Designing a minibinder against a Bacillaceae kinase

A tryptophan on a loop, with a proline and a lysine a little farther along the chain, was the landmark of this binding site. It belonged to a kinase from Bacillaceae, or possibly one domain of it, and its partner was a helical minibinder of 68 residues. All the structures and shifts in binding described here were computed by a model, and none was measured.

The target sequence: MTIDNLVIASYKTGQYIGKAGEERNQMVLFEVLAVKKHPWQGDLHNPKQAEVPFFQERRALSFKEKTWVPVHTVKNFDGELLPYKESLKQALDQYIKKLEEDDSPWAKRSLECLYSLEKDYKFD

The starting binder: GNEFLRELEREYLYALNEVFREYGREVSEEELEFFLRLFYLFVEDFDEDDTIEDIMDMFIAIFYEILN

Folding the sequences together gives this model.
Amino acid sequence: MTIDNLVIASYKTGQYIGKAGEERNQMVLFEVLAVKKHPWQGDLHNPKQAEVPFFQERRALSFKEKTWVPVHTVKNFDGELLPYKESLKQALDQYIKKLEEDDSPWAKRSLECLYSLEKDYKFD
Amino acid sequence: GNEFLRELEREYLYALNEVFREYGREVSEEELEFFLRLFYLFVEDFDEDDTIEDIMDMFIAIFYEILN
Repeated sequence: MTIDNLVIASYKTGQYIGKAGEERNQMVLFEVLAVKKHPWQGDLHNPKQAEVPFFQERRALSFKEKTWVPVHTVKNFDGELLPYKESLKQALDQYIKKLEEDDSPWAKRSLECLYSLEKDYKFD
Repeated sequence: GNEFLRELEREYLYALNEVFREYGREVSEEELEFFLRLFYLFVEDFDEDDTIEDIMDMFIAIFYEILN
């Protein structure tokens, strides 16, 4: 994987397109340029459960945010790179649409988080 | 069942064991039950365009998050 190539990386429950930088000890410094899949909401230790002590609202990583990711979760990306805000809007809308078709309490609580995040992202 | 789902589950379990080995451990029976439940709860949420590799990359990232 070269420093100049676009990569797709999975981080926690989200997926992103960006650049791989420095590698250390099976980790690579990843810089976010676009969002492919918006993170899941809630508690990973209690998957798809609404009644949990802390139902976590999970933001997508920001434009040019850098984080260390395992090299195992990174691969070359050959697709089209959308502008960051466009990609975030698309990923969020796709996830909201999917959850709106789900009647579960988990989906309903997740939607409340996503609607709140939608306001915070300020797409206008 | 579904041959795609069987292949995906096999890849999932293999990857799970590999990540646990990096932590110097084996997956306990209770942990295996949890991770299999996670698999079946979320496998339906992936898009038609996702390859097995795409799906596995996301699950591997989740393994590191849960074990960290």

In the starting model, the binder's second helix lay against the target loop carrying Trp40, Pro47 and Lys48. Its third helix crossed the target's Ser10, Tyr11, Thr13 and Gln15, while binder aspartates paired with the target's Lys37, Lys48, Lys75 and Lys98. Each variant was made from the best design up to that point, which I will call the working design.

1. R37W, in the second helix, was predicted to be very harmful. The binder's Arg37 had made no lasting contact with the target, yet with tryptophan there the binder could no longer be placed reliably. The contacts did not explain why, and the starting sequence remained the working design.

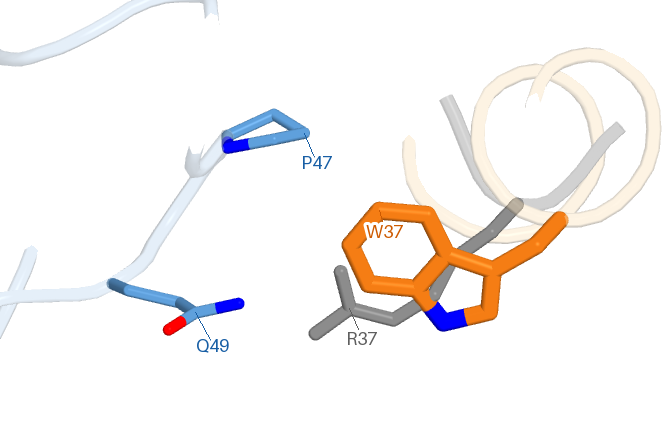
R37W is shown with the target's Pro47 and Gln49, the old side chain in gray, the new one in orange and the target residues in blue. The close-ups each come from a single predicted structure, whose polar contacts are dashed; a bond that most other predictions lack is treated as absent in the text.

2. I62A, in the third helix, was predicted to stabilize the complex. Isoleucine had rested against the target's Thr13 and Trp40, whereas alanine only grazed Thr13, and the binder's Phe59 now met Trp40. Trimming the side chain may have let that aromatic neighbor settle against the tryptophan. The gain came even though the binder's Asp47 lost its salt bridges to the target's Lys37 and Lys98, and its Asp54 parted from the target's Lys75. I62A entered the working design.

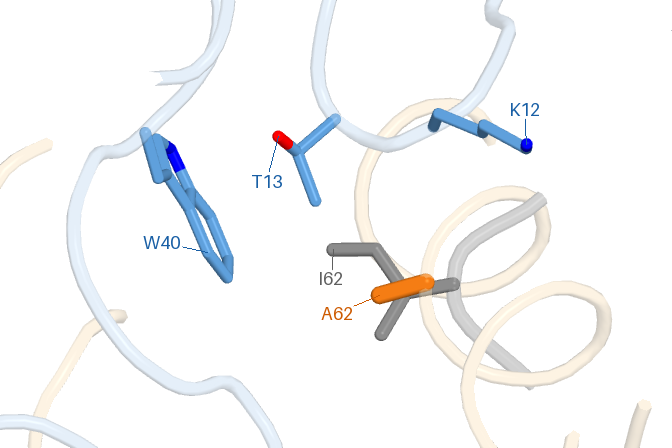
I62A is shown with the target's Lys12, Thr13 and Trp40.

3. L38F, in the second helix, was predicted to be harmful. Leucine had leaned on the target's Pro47; phenylalanine kept that contact and reached Trp40 and Leu44 too, while the binder's Phe46 also met Trp40. So a wider reach did not mean a better fit, perhaps because the rigid ring altered how the helix sat against the loop. Leucine stayed.

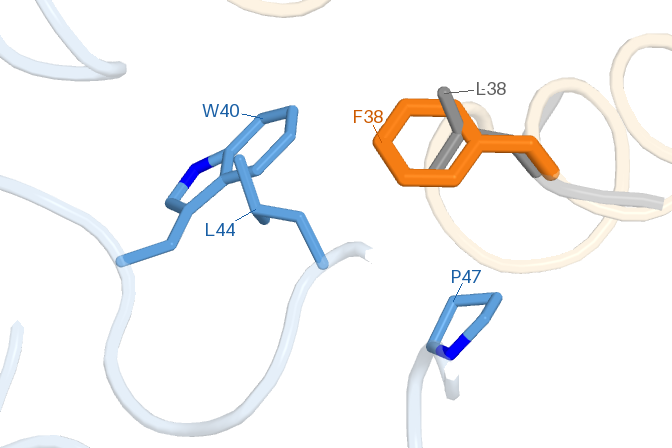
L38F is shown beside the target's Trp40, Leu44 and Pro47.

4. D45E/F59Y was predicted to be harmless, with no real gain either. In the second helix, Glu45 preserved the salt bridge to the target's Lys48, but traded a backbone hydrogen bond with Lys98 for packing and approached the target's negatively charged Asp102. In the third, Tyr59 lay against the target's Trp40 as phenylalanine had. Elsewhere the binder's Glu44, Phe46 and Asp47 picked up the target's Lys98, Trp40 and Lys37, respectively. Gains and costs may have canceled, and neither change was kept.

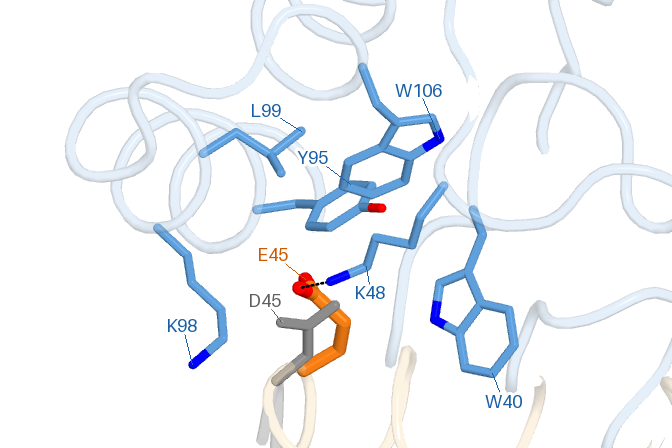
D45E is shown among target residues including Trp40, Lys48, Lys98 and Trp106.

5. L41A was predicted to destabilize the complex severely. From the second helix, Leu41 had covered the target's Pro47 and Lys48 and made a backbone hydrogen bond with that lysine. With alanine, no dependable arrangement of the two proteins emerged. A proline ring and the carbon stem of a lysine offer a greasy surface, which a methyl group was probably too small to cover. The change was dropped.

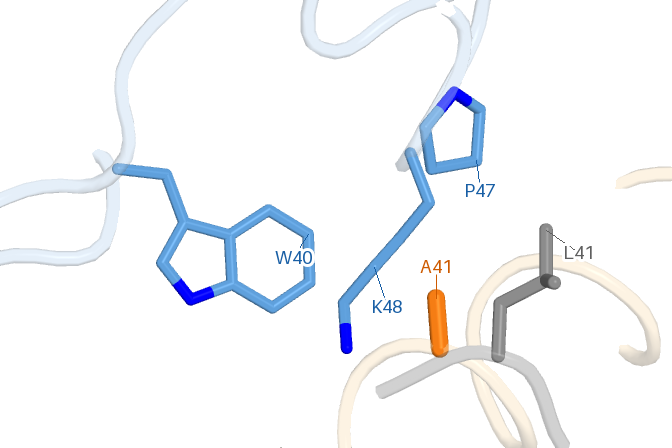
L41A is shown with the target's Trp40, Pro47 and Lys48.

6. The pair E22N/L41Q was predicted to be harmful. In the first helix, position 22 merely exchanged a faint touch on the target's His72 for one on Gln26. The binder's Gln41 held on to the target's Lys48, hydrogen bond included, but let go of Pro47. Losing nonpolar cover on the proline would fit the alanine result, although the two changes here were not separated. Both were discarded.

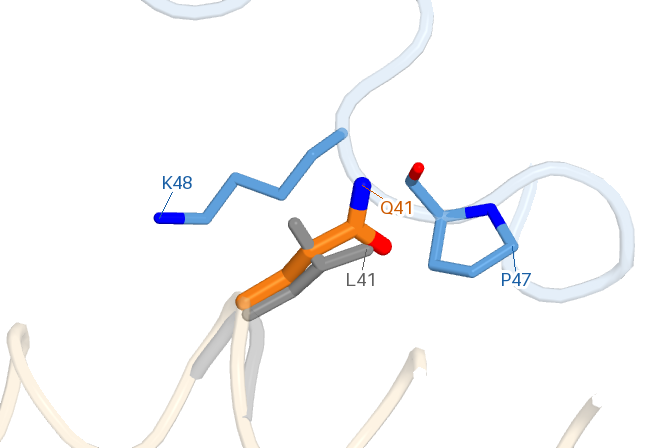
L41Q is shown next to the target's Pro47 and Lys48.

7. D57G, in the third helix, was predicted to destabilize the complex. Aspartate had formed a salt bridge with the target's Lys75, while glycine only brushed Ser10 and Thr73. Farther off, the binder's Phe42 came away from the target's Pro47, Lys48 and Trp106. New contacts from the binder's Asp45 to the target's Trp40, and from its Asp47 to the target's Lys37, apparently did not make up the difference. The working design was unchanged.

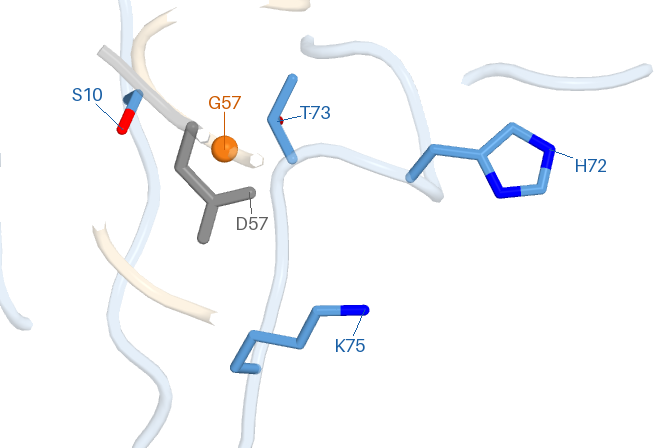
D57G is shown with the target's Ser10, His72, Thr73 and Lys75.

8. D54E, also in the third helix, was predicted to do great harm. Asp54 had only a glancing contact with the target's Gln15, but glutamate left the binder without a convincing placement. Since the charge was the same, length or shape may have mattered, though so faint a contact offered little explanation. Aspartate was retained.

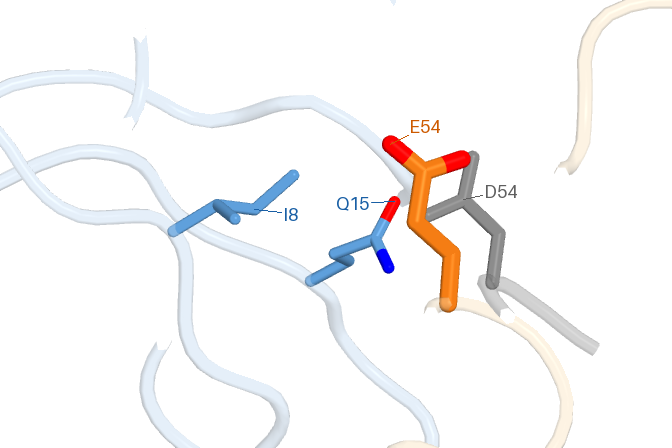
D54E is shown beside the target's Ile8 and Gln15.

9. D45E, this time alone, was predicted to be harmful. Glutamate again kept the salt bridge to the target's Lys48 and lay against Lys48 and Lys98, now also Trp106, while the binder's Phe46 met the target's Trp40. But the backbone hydrogen bond with Lys98 was gone, and the longer side chain brought its charge near the target's Asp102, a plausible source of repulsion. In variant 4, F59Y may have offset that cost. The change was set aside.

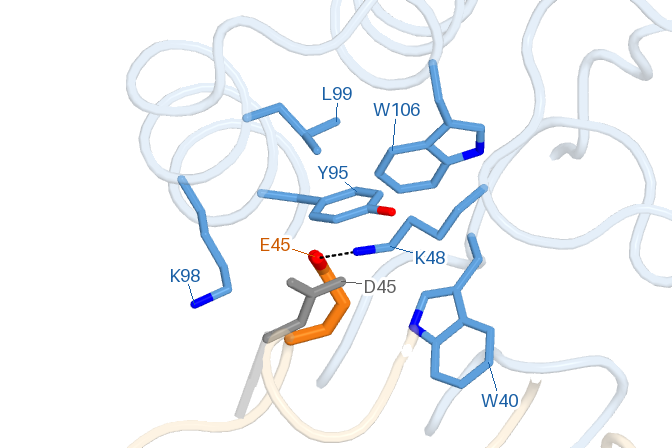
D45E is shown with the target's Trp40, Lys48, Tyr95, Lys98, Leu99 and Trp106.

10. D50N/D54R was predicted to be strongly destabilizing. Asp50, in the loop between the binder's second and third helices, had paired with the target's Lys37, and the binder's Asp54 had sat near the target's Gln15. Afterward the model found no trustworthy way to seat the binder. Removing one negative charge and reversing another probably suited this lysine-rich surface poorly, but the blame could not be divided. Neither change survived.

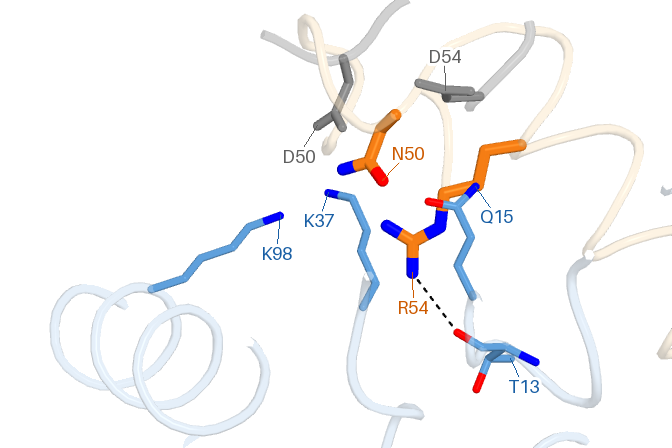
D50N and D54R are shown with the target's Thr13, Gln15, Lys37 and Lys98.

11. I66M, near the end of the third helix, was predicted to be essentially neutral. Methionine touched the target's Leu44 and His45 just as isoleucine had, and contacts elsewhere were both gained and lost. The position seemed to accept either nonpolar side chain, and the working design kept isoleucine.

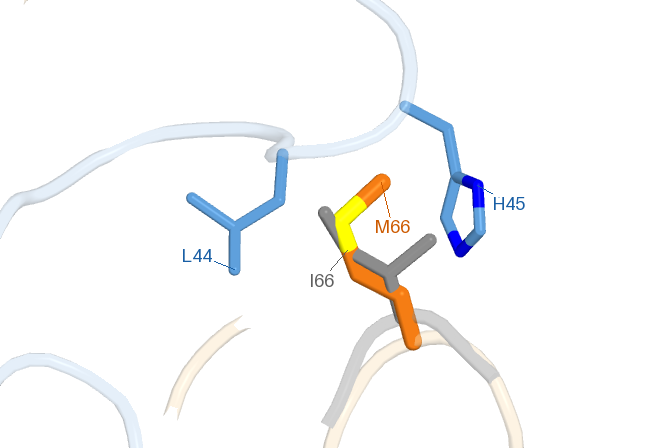
I66M is shown next to the target's Leu44 and His45.

12. Together, F42Y/D57G were predicted to be helpful. In the second helix, Tyr42 maintained phenylalanine's contacts with the target's Trp40, Pro47, Lys48 and Trp106. Gly57 gave up the salt bridge to the target's Lys75 but made a backbone hydrogen bond with its Ser10. The binder's Phe46 settled on the target's Lys37 and Trp40, and its Asp54 paired with the target's Lys36, although its Tyr64 left the target's His72. Recall that D57G alone had loosened Phe42. Tyrosine may have held that patch while glycine let the third helix approach the target strand, but F42Y was never tried alone. Both changes were carried forward.

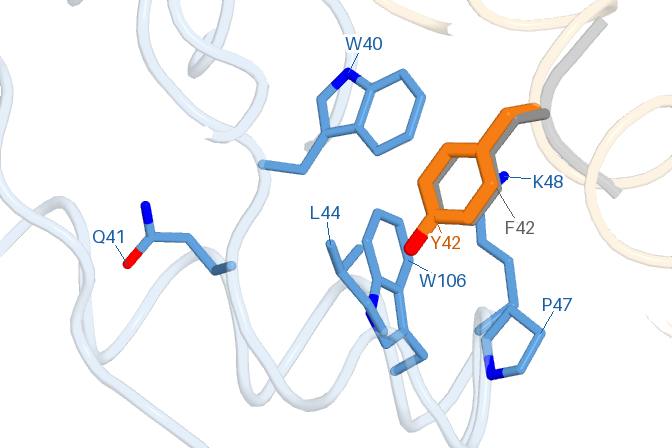
F42Y is shown among target residues including Trp40, Pro47, Lys48 and Trp106.

13. Y42N/I60K was predicted to destabilize the complex. Asn42 still reached the target's Trp40 but no longer Pro47, Lys48 or Trp106. In the third helix, Lys60 kept isoleucine's contacts with the target's His72 and Thr73 and added a hydrogen bond to His72. The binder's Phe46 and Asp54 also lost the target's Trp40 and Lys36, respectively. The missing aromatic ring seemed the likelier cause, though the pairing left that unproven. Neither change was adopted.

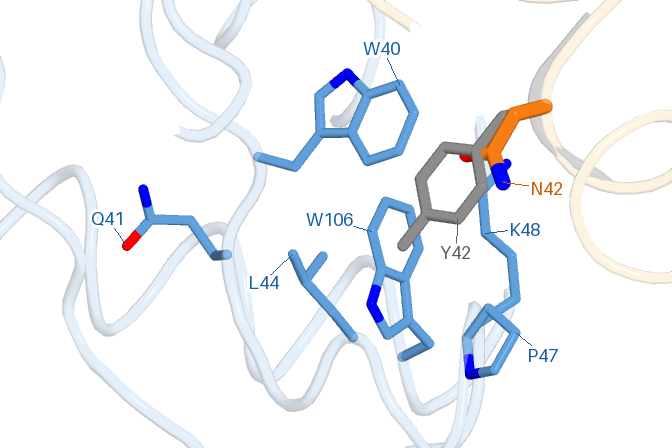
Y42N is shown among target residues including Trp40, Pro47, Lys48 and Trp106.

14. M58V, in the third helix, was predicted to be helpful. Methionine had lain against the target's Gln15, Lys37 and Trp40; valine kept Gln15 and Trp40 and exchanged Lys37 for Thr13. The binder's Tyr42 now formed a hydrogen bond to the backbone of the target's Lys48, and its Asp47 regained a salt bridge with the target's Lys98. A compact nonpolar side chain may have allowed a closer fit around the tryptophan. Valine joined the working design.

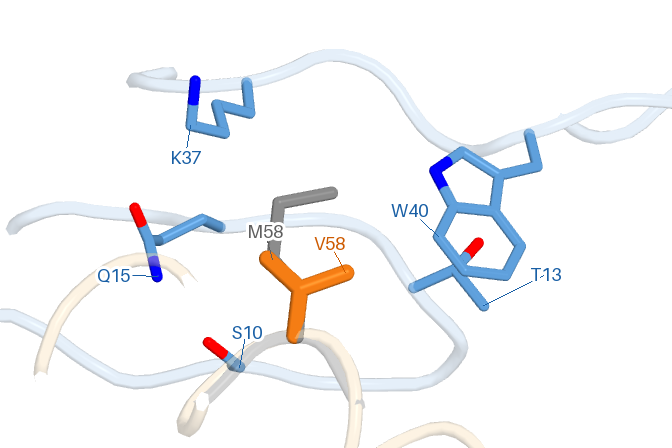
M58V is shown with the target's Ser10, Thr13, Gln15, Lys37 and Trp40.

15. With L38Y/A61L, the complex was predicted to be far less stable. Tyr38 added the target's Trp40 to the existing contact with Pro47. In the third helix, Leu61 reached beyond the target's Ser10 and Tyr11 to Pro70 and Thr73. Meanwhile the binder's Glu22 and Ile60 lost their hold on the target's His72, and its Ile66 traded packing on the target's His45 for a backbone hydrogen bond. The added bulk may have wedged the surfaces apart, though neither change was isolated. Both were rejected.

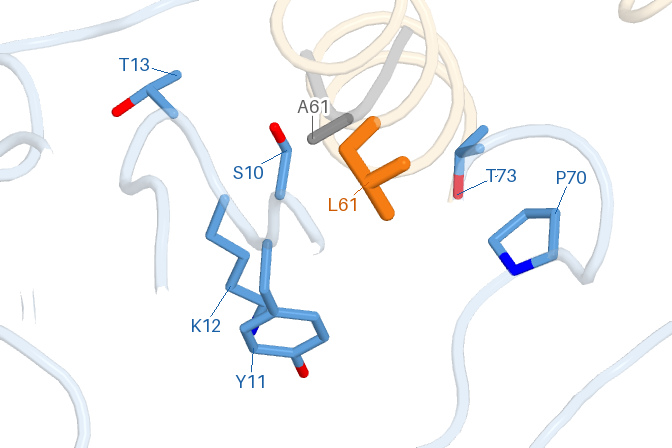
A61L is shown among target residues including Ser10, Tyr11, Pro70 and Thr73.

16. D45K was predicted to be highly harmful. Aspartate had paired with the target's Lys48, and lysine put a positive charge beside it instead. The new side chain did form a salt bridge with the target's Asp102 and touched Trp106, but this apparently could not repay turning an attraction into a repulsion. Asp45 remained in the binder.

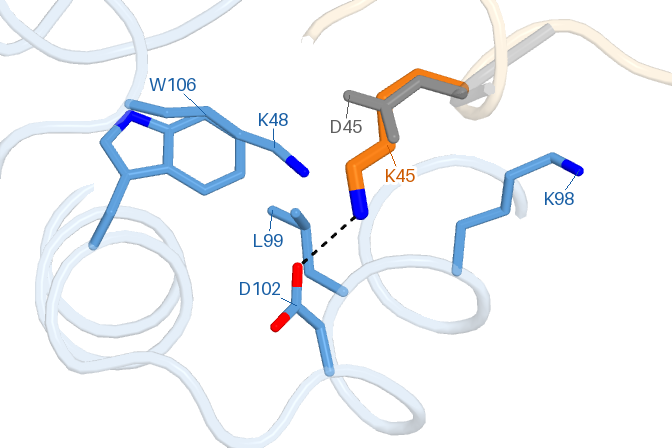
D45K is shown with the target's Lys48, Lys98, Leu99, Asp102 and Trp106.

The best design overall was therefore variant 14, carrying F42Y/D57G/M58V/I62A. Its interface was modeled with confidence, and it was predicted to form a much more stable complex than the starting binder.

The final sequence: GNEFLRELEREYLYALNEVFREYGREVSEEELEFFLRLFYLYVEDFDEDDTIEDIMGVFIAAFYEILN

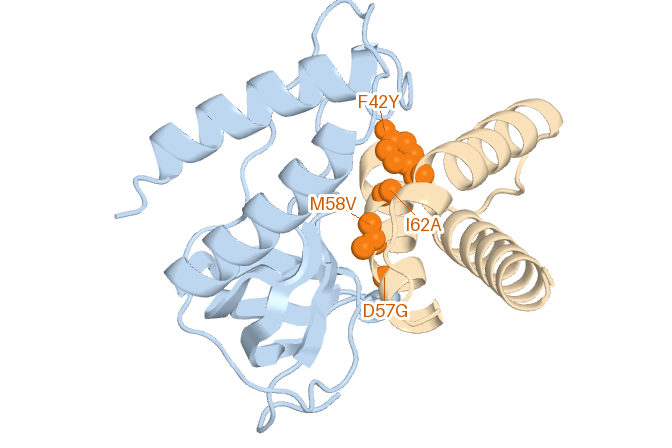
The whole final complex is shown with the target in pale blue, the binder in pale orange and the side chains that differ from the start as orange spheres.

So what did this target want? Against its Trp40, Pro47 and Lys48, the predictions favored nonpolar cover of the proper size: leucines at binder positions 38 and 41 and an aromatic ring at 42, with the binder's Phe46 and Phe59 also meeting the tryptophan. Along the third helix they favored small residues, namely valine at 58, alanine at 61 and 62, and glycine at 57, the last only in company with Tyr42. Position 66 accepted isoleucine or methionine.

Around that core, the predictions favored aspartates at binder positions 45, 50 and 54, facing the target's Lys48, Lys37 and Lys36. They argued against lengthening or reversing the charged side chains at 45 and 54, placing tryptophan at 37, making 41 or 42 small or replacing them with amides, and adding bulk at 38 or 61, although some of those warnings rested on paired changes alone. Above all, they favored side chains that fitted the site over those that simply touched more of it.